# Antibody Fv design against a Paracoccaceae fibronectin-binding protein

Target sequence: MDKFRRGMLVALAALPLVQGAQAQGVGLSGAYVAYGLNPDGSAYQGDVTIIHAGQSVAMTWRIGNDTYRGEGTLEGRVLSVNWGDGQPVIYVVMPNGALHGTWADGTALEKLVPD

Starting Fv, numbered sequentially along each chain: VH: QVQLVQSGAEVKKPGSSVKVSCKASGGTISNHLIGWVRQAPGQGLEWVGSVFAFFDVINYARKFQGRVTITADKSSNIAYMELTSLRFEDTAVYYCARLVLVPPFASPEQRKGLMEVWGQGTTVTVSS VL: QSALTQPPSASGSPGQSVTISCTGTYNDIGGGETVSWYQQHAGKVPKLMIFENSNRPSGVPDRFSGSKSGNTASLTVSGLQAEDEADYYCSSRDSTTGAYVFGGGTKLTVL

Computed backbone of the complex, before any changes:
Amino acid sequence: MDKFRRGMLVALAALPLVQGAQAQGVGLSGAYVAYGLNPDGSAYQGDVTIIHAGQSVAMTWRIGNDTYRGEGTLEGRVLSVNWGDGQPVIYVVMPNGALHGTWADGTALEKLVPD
Amino acid sequence: QVQLVQSGAEVKKPGSSVKVSCKASGGTISNHLIGWVRQAPGQGLEWVGSVFAFFDVINYARKFQGRVTITADKSSNIAYMELTSLRFEDTAVYYCARLVLVPPFASPEQRKGLMEVWGQGTTVTVSS
Amino acid sequence: QSALTQPPSASGSPGQSVTISCTGTYNDIGGGETVSWYQQHAGKVPKLMIFENSNRPSGVPDRFSGSKSGNTASLTVSGLQAEDEADYYCSSRDSTTGAYVFGGGTKLTVL
């Protein structure tokens, strides 16, 4: 059966079943190159390290001479990371392992490409 | 280090088109913001448009909307600016630039190594 | 008409300070867009002197400084030297279009 077993839709069936778009067998831990667009349209680049354990994710950005740290959770394919500015960075985990994200209330963009 | 080398000077008739190339060496262009700027003789600087190919973000200055196409070829590391329906007023030097990288929480003292690079310019002359 | 208004000229004697203004609107200076300043000597390609309102790229002397307040950005050149004689342009992004714009330029003369 398709993994959405549904025979009947509701609360999804017992065991061998659907976990939606979770990146099963794929961890996010590792090094990435960050490419971004700031809210004012200027570009940035940097390096990112992700440590992923269970649903918990810790991230370190190194951009220019600055280091930023954040912690968040992965739920399905959506990673939400708090880095101390009140507004999270939200990423979607892509099939190829890249992360496509936004911050600053959707006015800024960032892509993380596995190194 | 990164250099931008532009195609050579062009002489064009009114109503025709010109396509200026901007090739990078020592670095890439598709993952940077590439701007196009022109300067008519004796006049000020004027933005034509910009492209960030990695994000598929393209912006054209209002004056050129409908006559300009800006692209970047990732495999050849060349950016292009094409201007159509040329007029005498389009006579100018056209520059490409790989714009400065700006960290998200900009600190004035943190900008070492973050350089903006300009091409040498391409003179386009529109005459009959 | 240029989207950003600069005085057409400015001048000062060596060692003095000169401030060049750049006035726009909420959509290009006042609201959150950032200002860059470019220097252009005659016959040369432009050089970025200030970005993000007040930041200097590597290699730009600290006697060049930038600031903004409301809809007006300012470039100040202190300790004026002969080689500072050039044209100066402010630039920002117009938030309504996403496109960059230049000011009309200011010719700085060192007396």

All structures and effects on binding described here were computed, and none was measured.

## Step 1: heavy F54D

Heavy F54, in CDR-H2, lay against target Y35 and K111 and made a backbone hydrogen bond to the latter. With aspartate there, the design ranked far lower than the starting Fv, which remained the incumbent. No reliable binding mode emerged. A carboxylate might have paired with the lysine, but losing the nonpolar cover over Y35 probably mattered more.

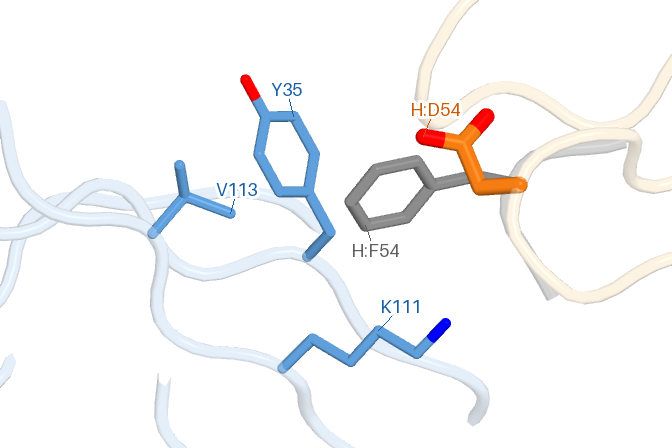
Heavy F54D laid onto the earlier pose near target Y35, K111 and V113, with the old side chain gray, the new one orange and target residues blue. Only one of the repeated predictions is pictured each time, with dashes for its possible hydrogen bonds; only those that persist from model to model count as bonds in the text.

## Step 2: heavy N31Y and P103Y

Heavy N31, in CDR-H1, touched target Y35 and hydrogen-bonded through its backbone to Q45, while heavy P103, in CDR-H3, rested on target I63. The double tyrosine variant ranked far lower and could not be placed with confidence. Added bulk or the loss of proline's constraint on the loop could have been responsible.

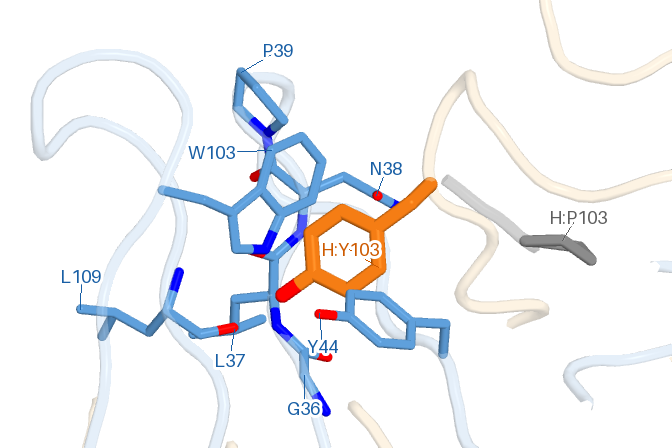
Heavy P103Y superimposed on the earlier pose, with target G36 to P39, Y44 and W103.

## Step 3: heavy V102L and light E33R

Heavy V102 contacted target S42 and made backbone hydrogen bonds to N38 and A43. Light E33, in CDR-L1, only grazed target D40. Together the mutations ranked far below the incumbent, and the complex became uncertain. Arginine should complement D40, so the leucine may have disturbed the backbone pairing, although neither mutation was tested alone.

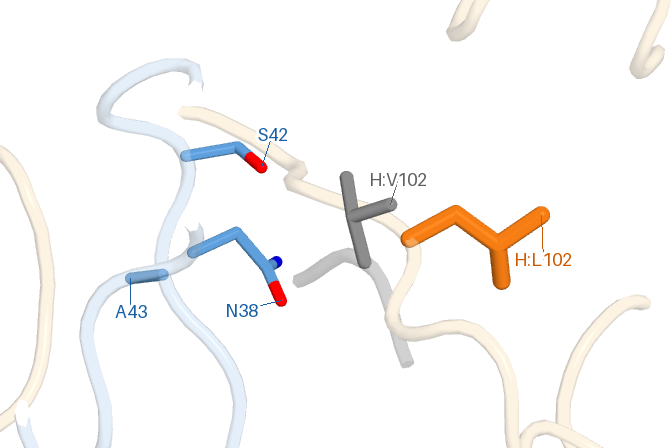
Heavy V102L overlaid on the earlier pose beside target N38, S42 and A43.

## Step 4: heavy F54P

Proline replaced heavy F54, the ring lying against target Y35 and K111. The result ranked far lower, with no dependable pose. Proline is nonpolar but short, and it restricts the main chain, which may have distorted the turn that hydrogen-bonded to K111.

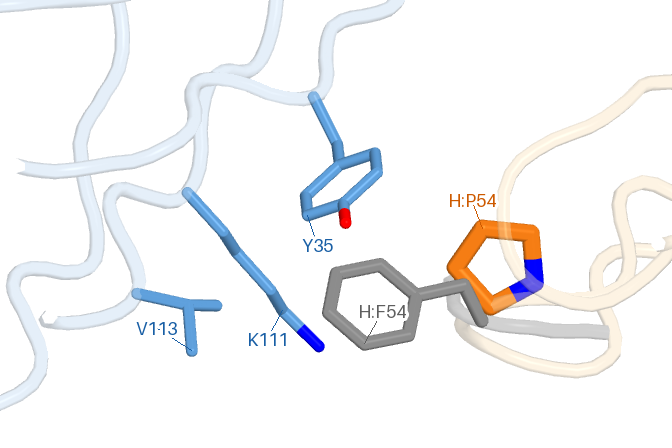
Heavy F54P laid onto the earlier pose near target Y35, K111 and V113.

## Step 5: heavy L101W and light R93Y

Heavy L101 lay along target A43, Y44 and Q45. Light R93, in CDR-L3, hydrogen-bonded to the backbone of target P39 and D40 and touched D40 and G41. This aromatic pair ranked far lower. The Fv was modelled in a different pose, with heavy W101 against target T102 and L109, and light Y93 against target A13 and bonded to its backbone. Crowding along the strand or loss of the arginine's bonds may have disfavored the original site.

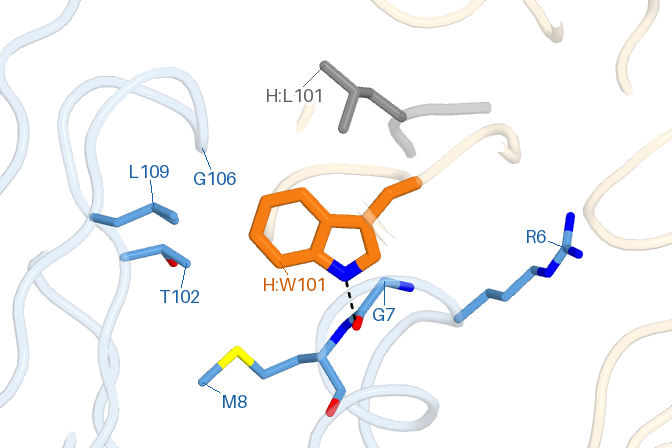
Heavy L101W, with the old binder laid onto the new pose, near target R6 to M8, T102, G106 and L109.

## Step 6: heavy F54I and R111K

Isoleucine replaced heavy F54 at its contact with target Y35 and K111, and lysine replaced heavy R111, a CDR-H3 residue with no persistent target contact. The variant ranked higher and became the incumbent.

Heavy I54 kept the Y35 contact and the backbone bond to target K111, though it no longer nestled against that lysine. The new heavy-chain lysine also stayed clear of the target. Contacts of heavy V57 with target L37 and heavy P103 with target I63 disappeared. Unlike aspartate or proline, isoleucine plausibly preserved both nonpolar cover and loop shape, but the contacts did not explain the gain, which could have come from either mutation.

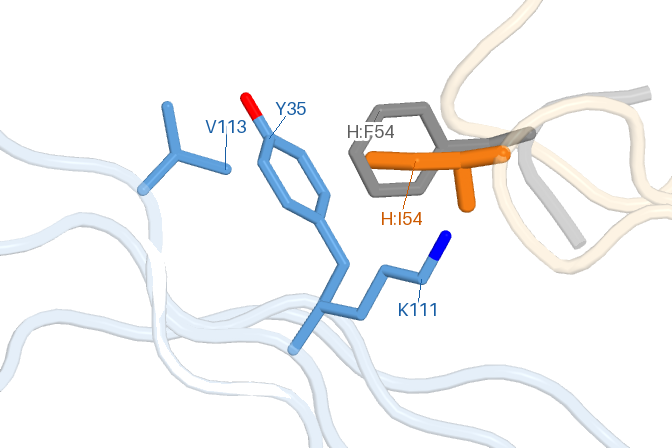
Heavy F54I beside target Y35, K111 and V113.

## Step 7: heavy P104W and light T34H

In the incumbent, heavy P104 sat against target Y44 and W103, with a backbone hydrogen bond to Y68. Light T34 hydrogen-bonded to target D40. Mutating both gave a design that ranked far lower and lacked a trustworthy pose. Tryptophan may have been too large for this aromatic site, or histidine may have broken the bond to D40.

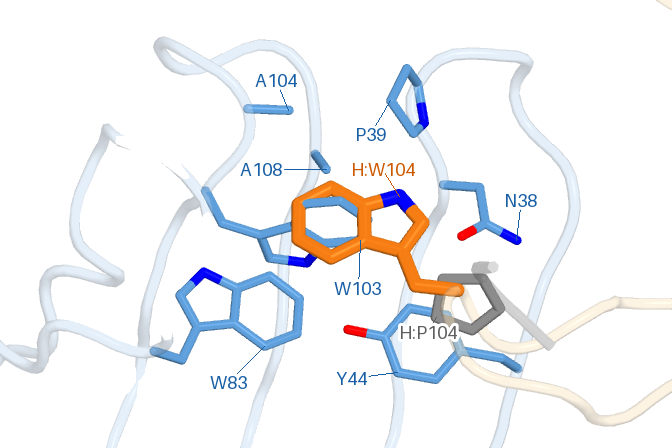
Heavy P104W superimposed on the earlier pose among target N38, P39, Y44, W83 and W103.

## Step 8: heavy A106V

Heavy A106, in CDR-H3, made only marginal contact with target D66. Valine nevertheless ranked far lower, leaving the binding mode unresolved. So slight a contact did not explain the loss; a branched side chain may have been incompatible with the loop's shape.

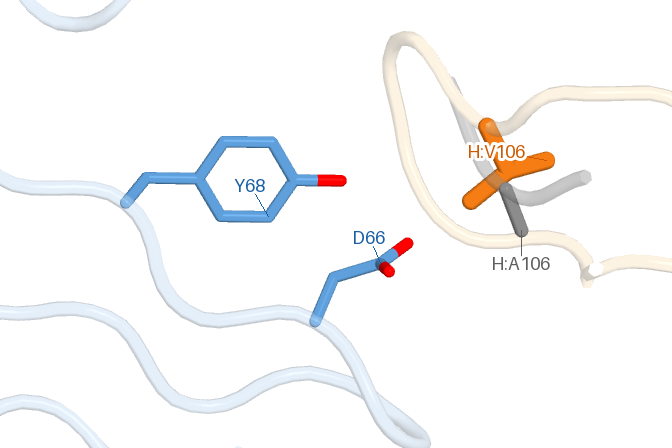
Heavy A106V near target D66 and Y68.

## Step 9: heavy P104D and light R93F

These mutations replaced the heavy-chain proline against target Y44 and W103 and the light-chain arginine bonded to the backbone of target P39 and D40. The variant ranked far below the incumbent, and no convincing complex formed. Burying a charge among aromatic rings is costly, and phenylalanine cannot donate side-chain hydrogen bonds, so either could have contributed.

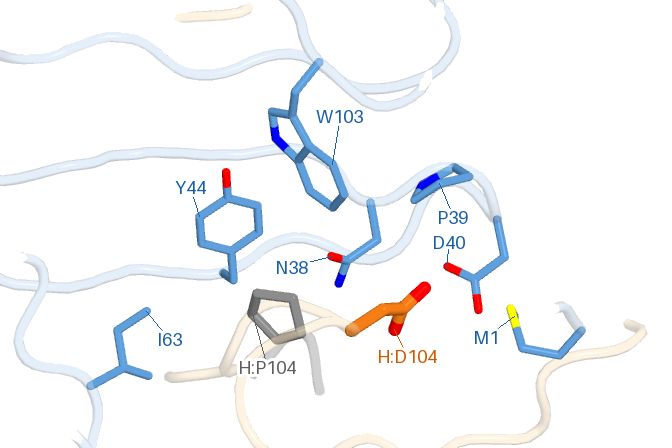
Heavy P104D with target N38 to D40, Y44, I63 and W103.

## Step 10: heavy F52R

Heavy F52, in CDR-H2, covered target L37 and A43. Arginine at this position ranked far lower, and the model found no assured placement. A flexible, charged side chain was probably a poor substitute for a ring on this nonpolar patch.

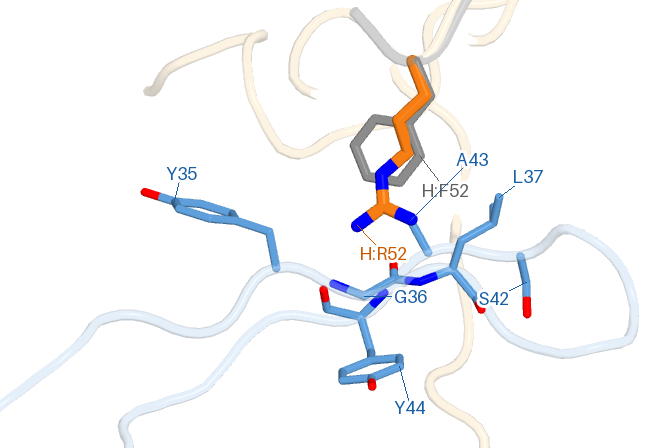
Heavy F52R laid onto the earlier pose over target Y35 to L37 and S42 to Y44.

## Step 11: heavy V102I and P104L

Heavy V102 made the backbone bonds to target N38 and A43, and heavy P104 adjoined target Y44 and W103. Enlarging both produced a design that ranked far lower.

The pose shifted. Heavy I102 touched only target G64, while heavy L104 took over the bond to target N38 and contacted Y44, Y68, W83 and W103. Heavy F52 gained a contact with target Y35 and heavy F55 a backbone bond to target K111, but heavy N31 and H32 lost their bonds to target Q45, and N31 also left Y35. Fuller contact with the aromatic residues apparently could not make up for the displaced backbone pairing.

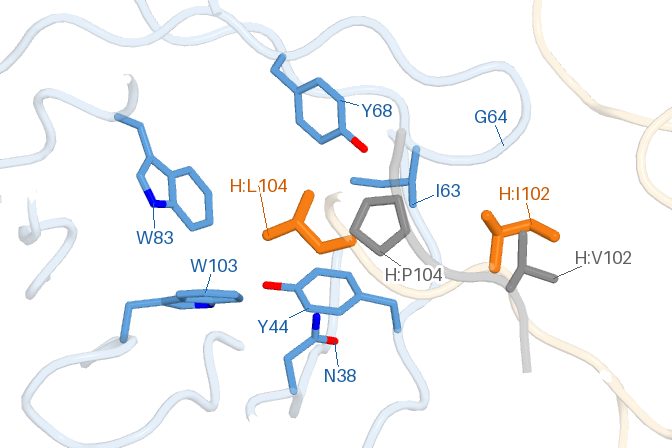
Heavy V102I and P104L, with the old binder laid onto the new pose, near target N38, Y44, G64, Y68, W83 and W103.

## Step 12: heavy V102G and light R93E

Glycine replaced heavy V102, which paired with the backbone of target A43, and glutamate replaced light R93 at the target's P39 to G41 turn. The pair ranked far lower and yielded no credible pose. Glycine could have loosened the paired segment, and glutamate would have put a negative charge next to target D40.

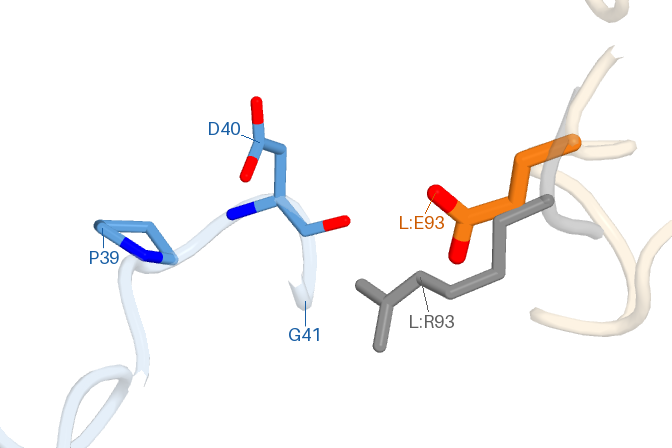
Light R93E beside target P39, D40 and G41.

## Step 13: heavy F55L and Q110E

Heavy F55 spanned target Y35 to L37 and L109 to K111. Heavy Q110 touched target N65 and hydrogen-bonded to D66. Ranking higher, the double mutant became the incumbent.

Heavy L55 retained target Y35 to L37 and K111 but released L109 and E110. Heavy E110 still touched target N65, but traded the hydrogen bond for a like charge near D66. Heavy V57 regained target L37, heavy P103 met target G64, and light T34 settled against target D40. The smaller leucine may have let its neighbors sit closer, although this step did not separate the two mutations.

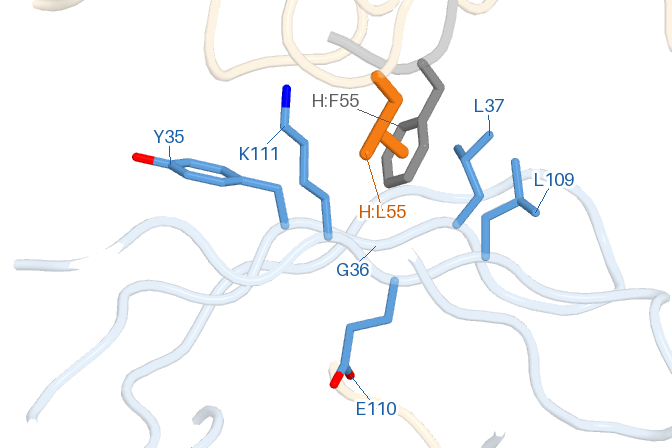
Heavy F55L against target Y35 to L37 and L109 to K111.

## Step 14: heavy V100P

Heavy V100, near the start of CDR-H3, only brushed target A43. The proline variant ranked higher and was carried forward.

Heavy P100 was just as peripheral, but heavy L33 gained contacts with target L37 and S42, and heavy N31 bonded to target Q45 through its side chain instead of its backbone. Heavy L101 lost contact with target Q45, as did heavy E110 with target N65. The benefit was probably indirect, with proline bracing the loop ahead of the paired segment.

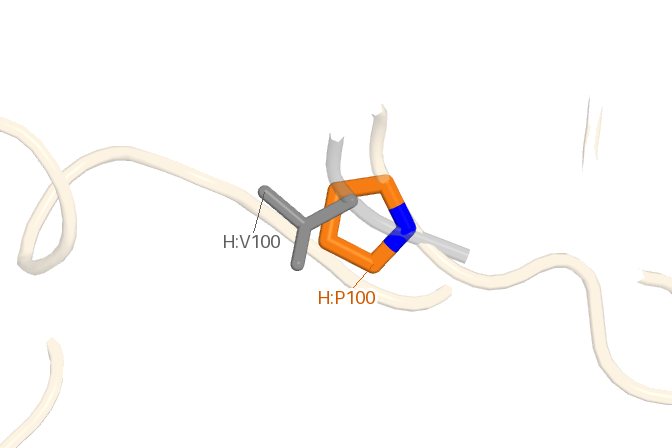
Heavy V100P, with no target residue close enough to be drawn.

## Step 15: heavy L101P and light Y100H

Heavy L101 rested on target A43 and Y44, and light Y100 skimmed target D40. The design with both mutations ranked lower, so the incumbent stood. Heavy P101 only grazed target A43 to Q45, and light H100 had no lasting contact. The heavy N31 bond to target Q45 and the heavy L33 contacts with target L37 and S42 were lost. Proline probably covered the strand less well than leucine, though the histidine may have shared the blame.

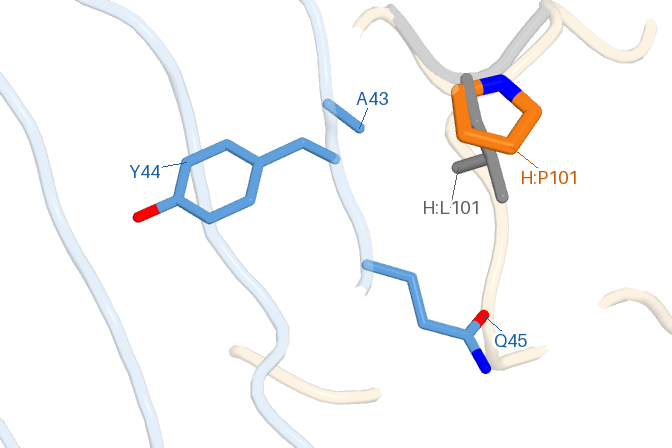
Heavy L101P alongside target A43, Y44 and Q45.

## Step 16: heavy L55F

Heavy L55, now touching target G36, L37 and K111, was returned to phenylalanine. The reversion ranked lower and was not kept. The ring recovered target Y35, L109 and E110, but heavy L33 lost target L37 and A43, and heavy V57 lost L37. This single mutation showed that leucine was preferred in this background, perhaps because the larger ring kept its neighbors off L37.

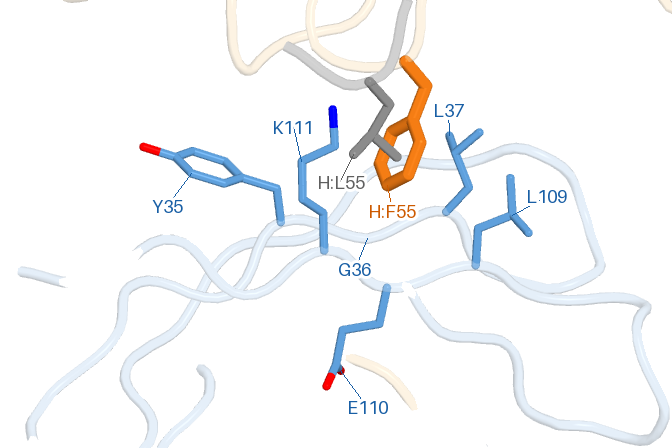
Heavy L55F against target Y35 to L37 and L109 to K111.

## Final design and what the predictions favor

The best design came from step 14 and carried heavy F54I, F55L, V100P, Q110E and R111K, with the light chain unchanged. It ranked far higher than the starting Fv, and its predicted interface was confident.

Final sequence: VH: QVQLVQSGAEVKKPGSSVKVSCKASGGTISNHLIGWVRQAPGQGLEWVGSVFAILDVINYARKFQGRVTITADKSSNIAYMELTSLRFEDTAVYYCARLPLVPPFASPEEKKGLMEVWGQGTTVTVSS VL: QSALTQPPSASGSPGQSVTISCTGTYNDIGGGETVSWYQQHAGKVPKLMIFENSNRPSGVPDRFSGSKSGNTASLTVSGLQAEDEADYYCSSRDSTTGAYVFGGGTKLTVL

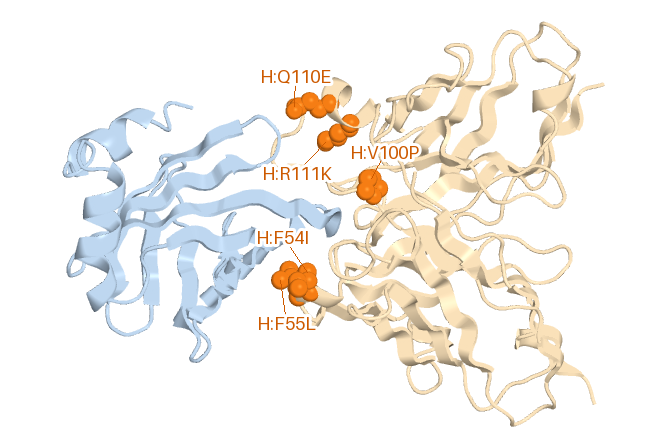
The final complex, with the target pale blue, the binder pale orange and side chains that differ from the start as orange spheres.

The predictions favored nonpolar cover over target Y35, L37 and A43: an aromatic ring at heavy 52, medium aliphatic residues at heavy 54 and 55, and support from heavy L33 and V57. Charge at heavy 52 or 54 and proline at heavy 54 were disfavored, and leucine outranked phenylalanine at heavy 55 despite touching less of the target.

In CDR-H3, they favored proline at heavy 100, with heavy L101 along the target strand and heavy V102 making backbone bonds to target N38 and A43. Heavy P104 and F105 met the aromatic cluster of target Y44, Y68, W83 and W103, and heavy 106 was better as alanine than valine. Every variant that altered heavy 101 to 104 ranked lower, although each carried two mutations.

At the edges, the favored designs kept hydrogen-bonding side chains: heavy N31 for target Q45, and light R93 for the backbone of target P39 and D40. Light E52 and heavy E110 remained near target D40 and D66, respectively, but neither like-charge pairing was shown to help. Overall, the predictions favored modest side chains and an undisturbed backbone pairing over added bulk.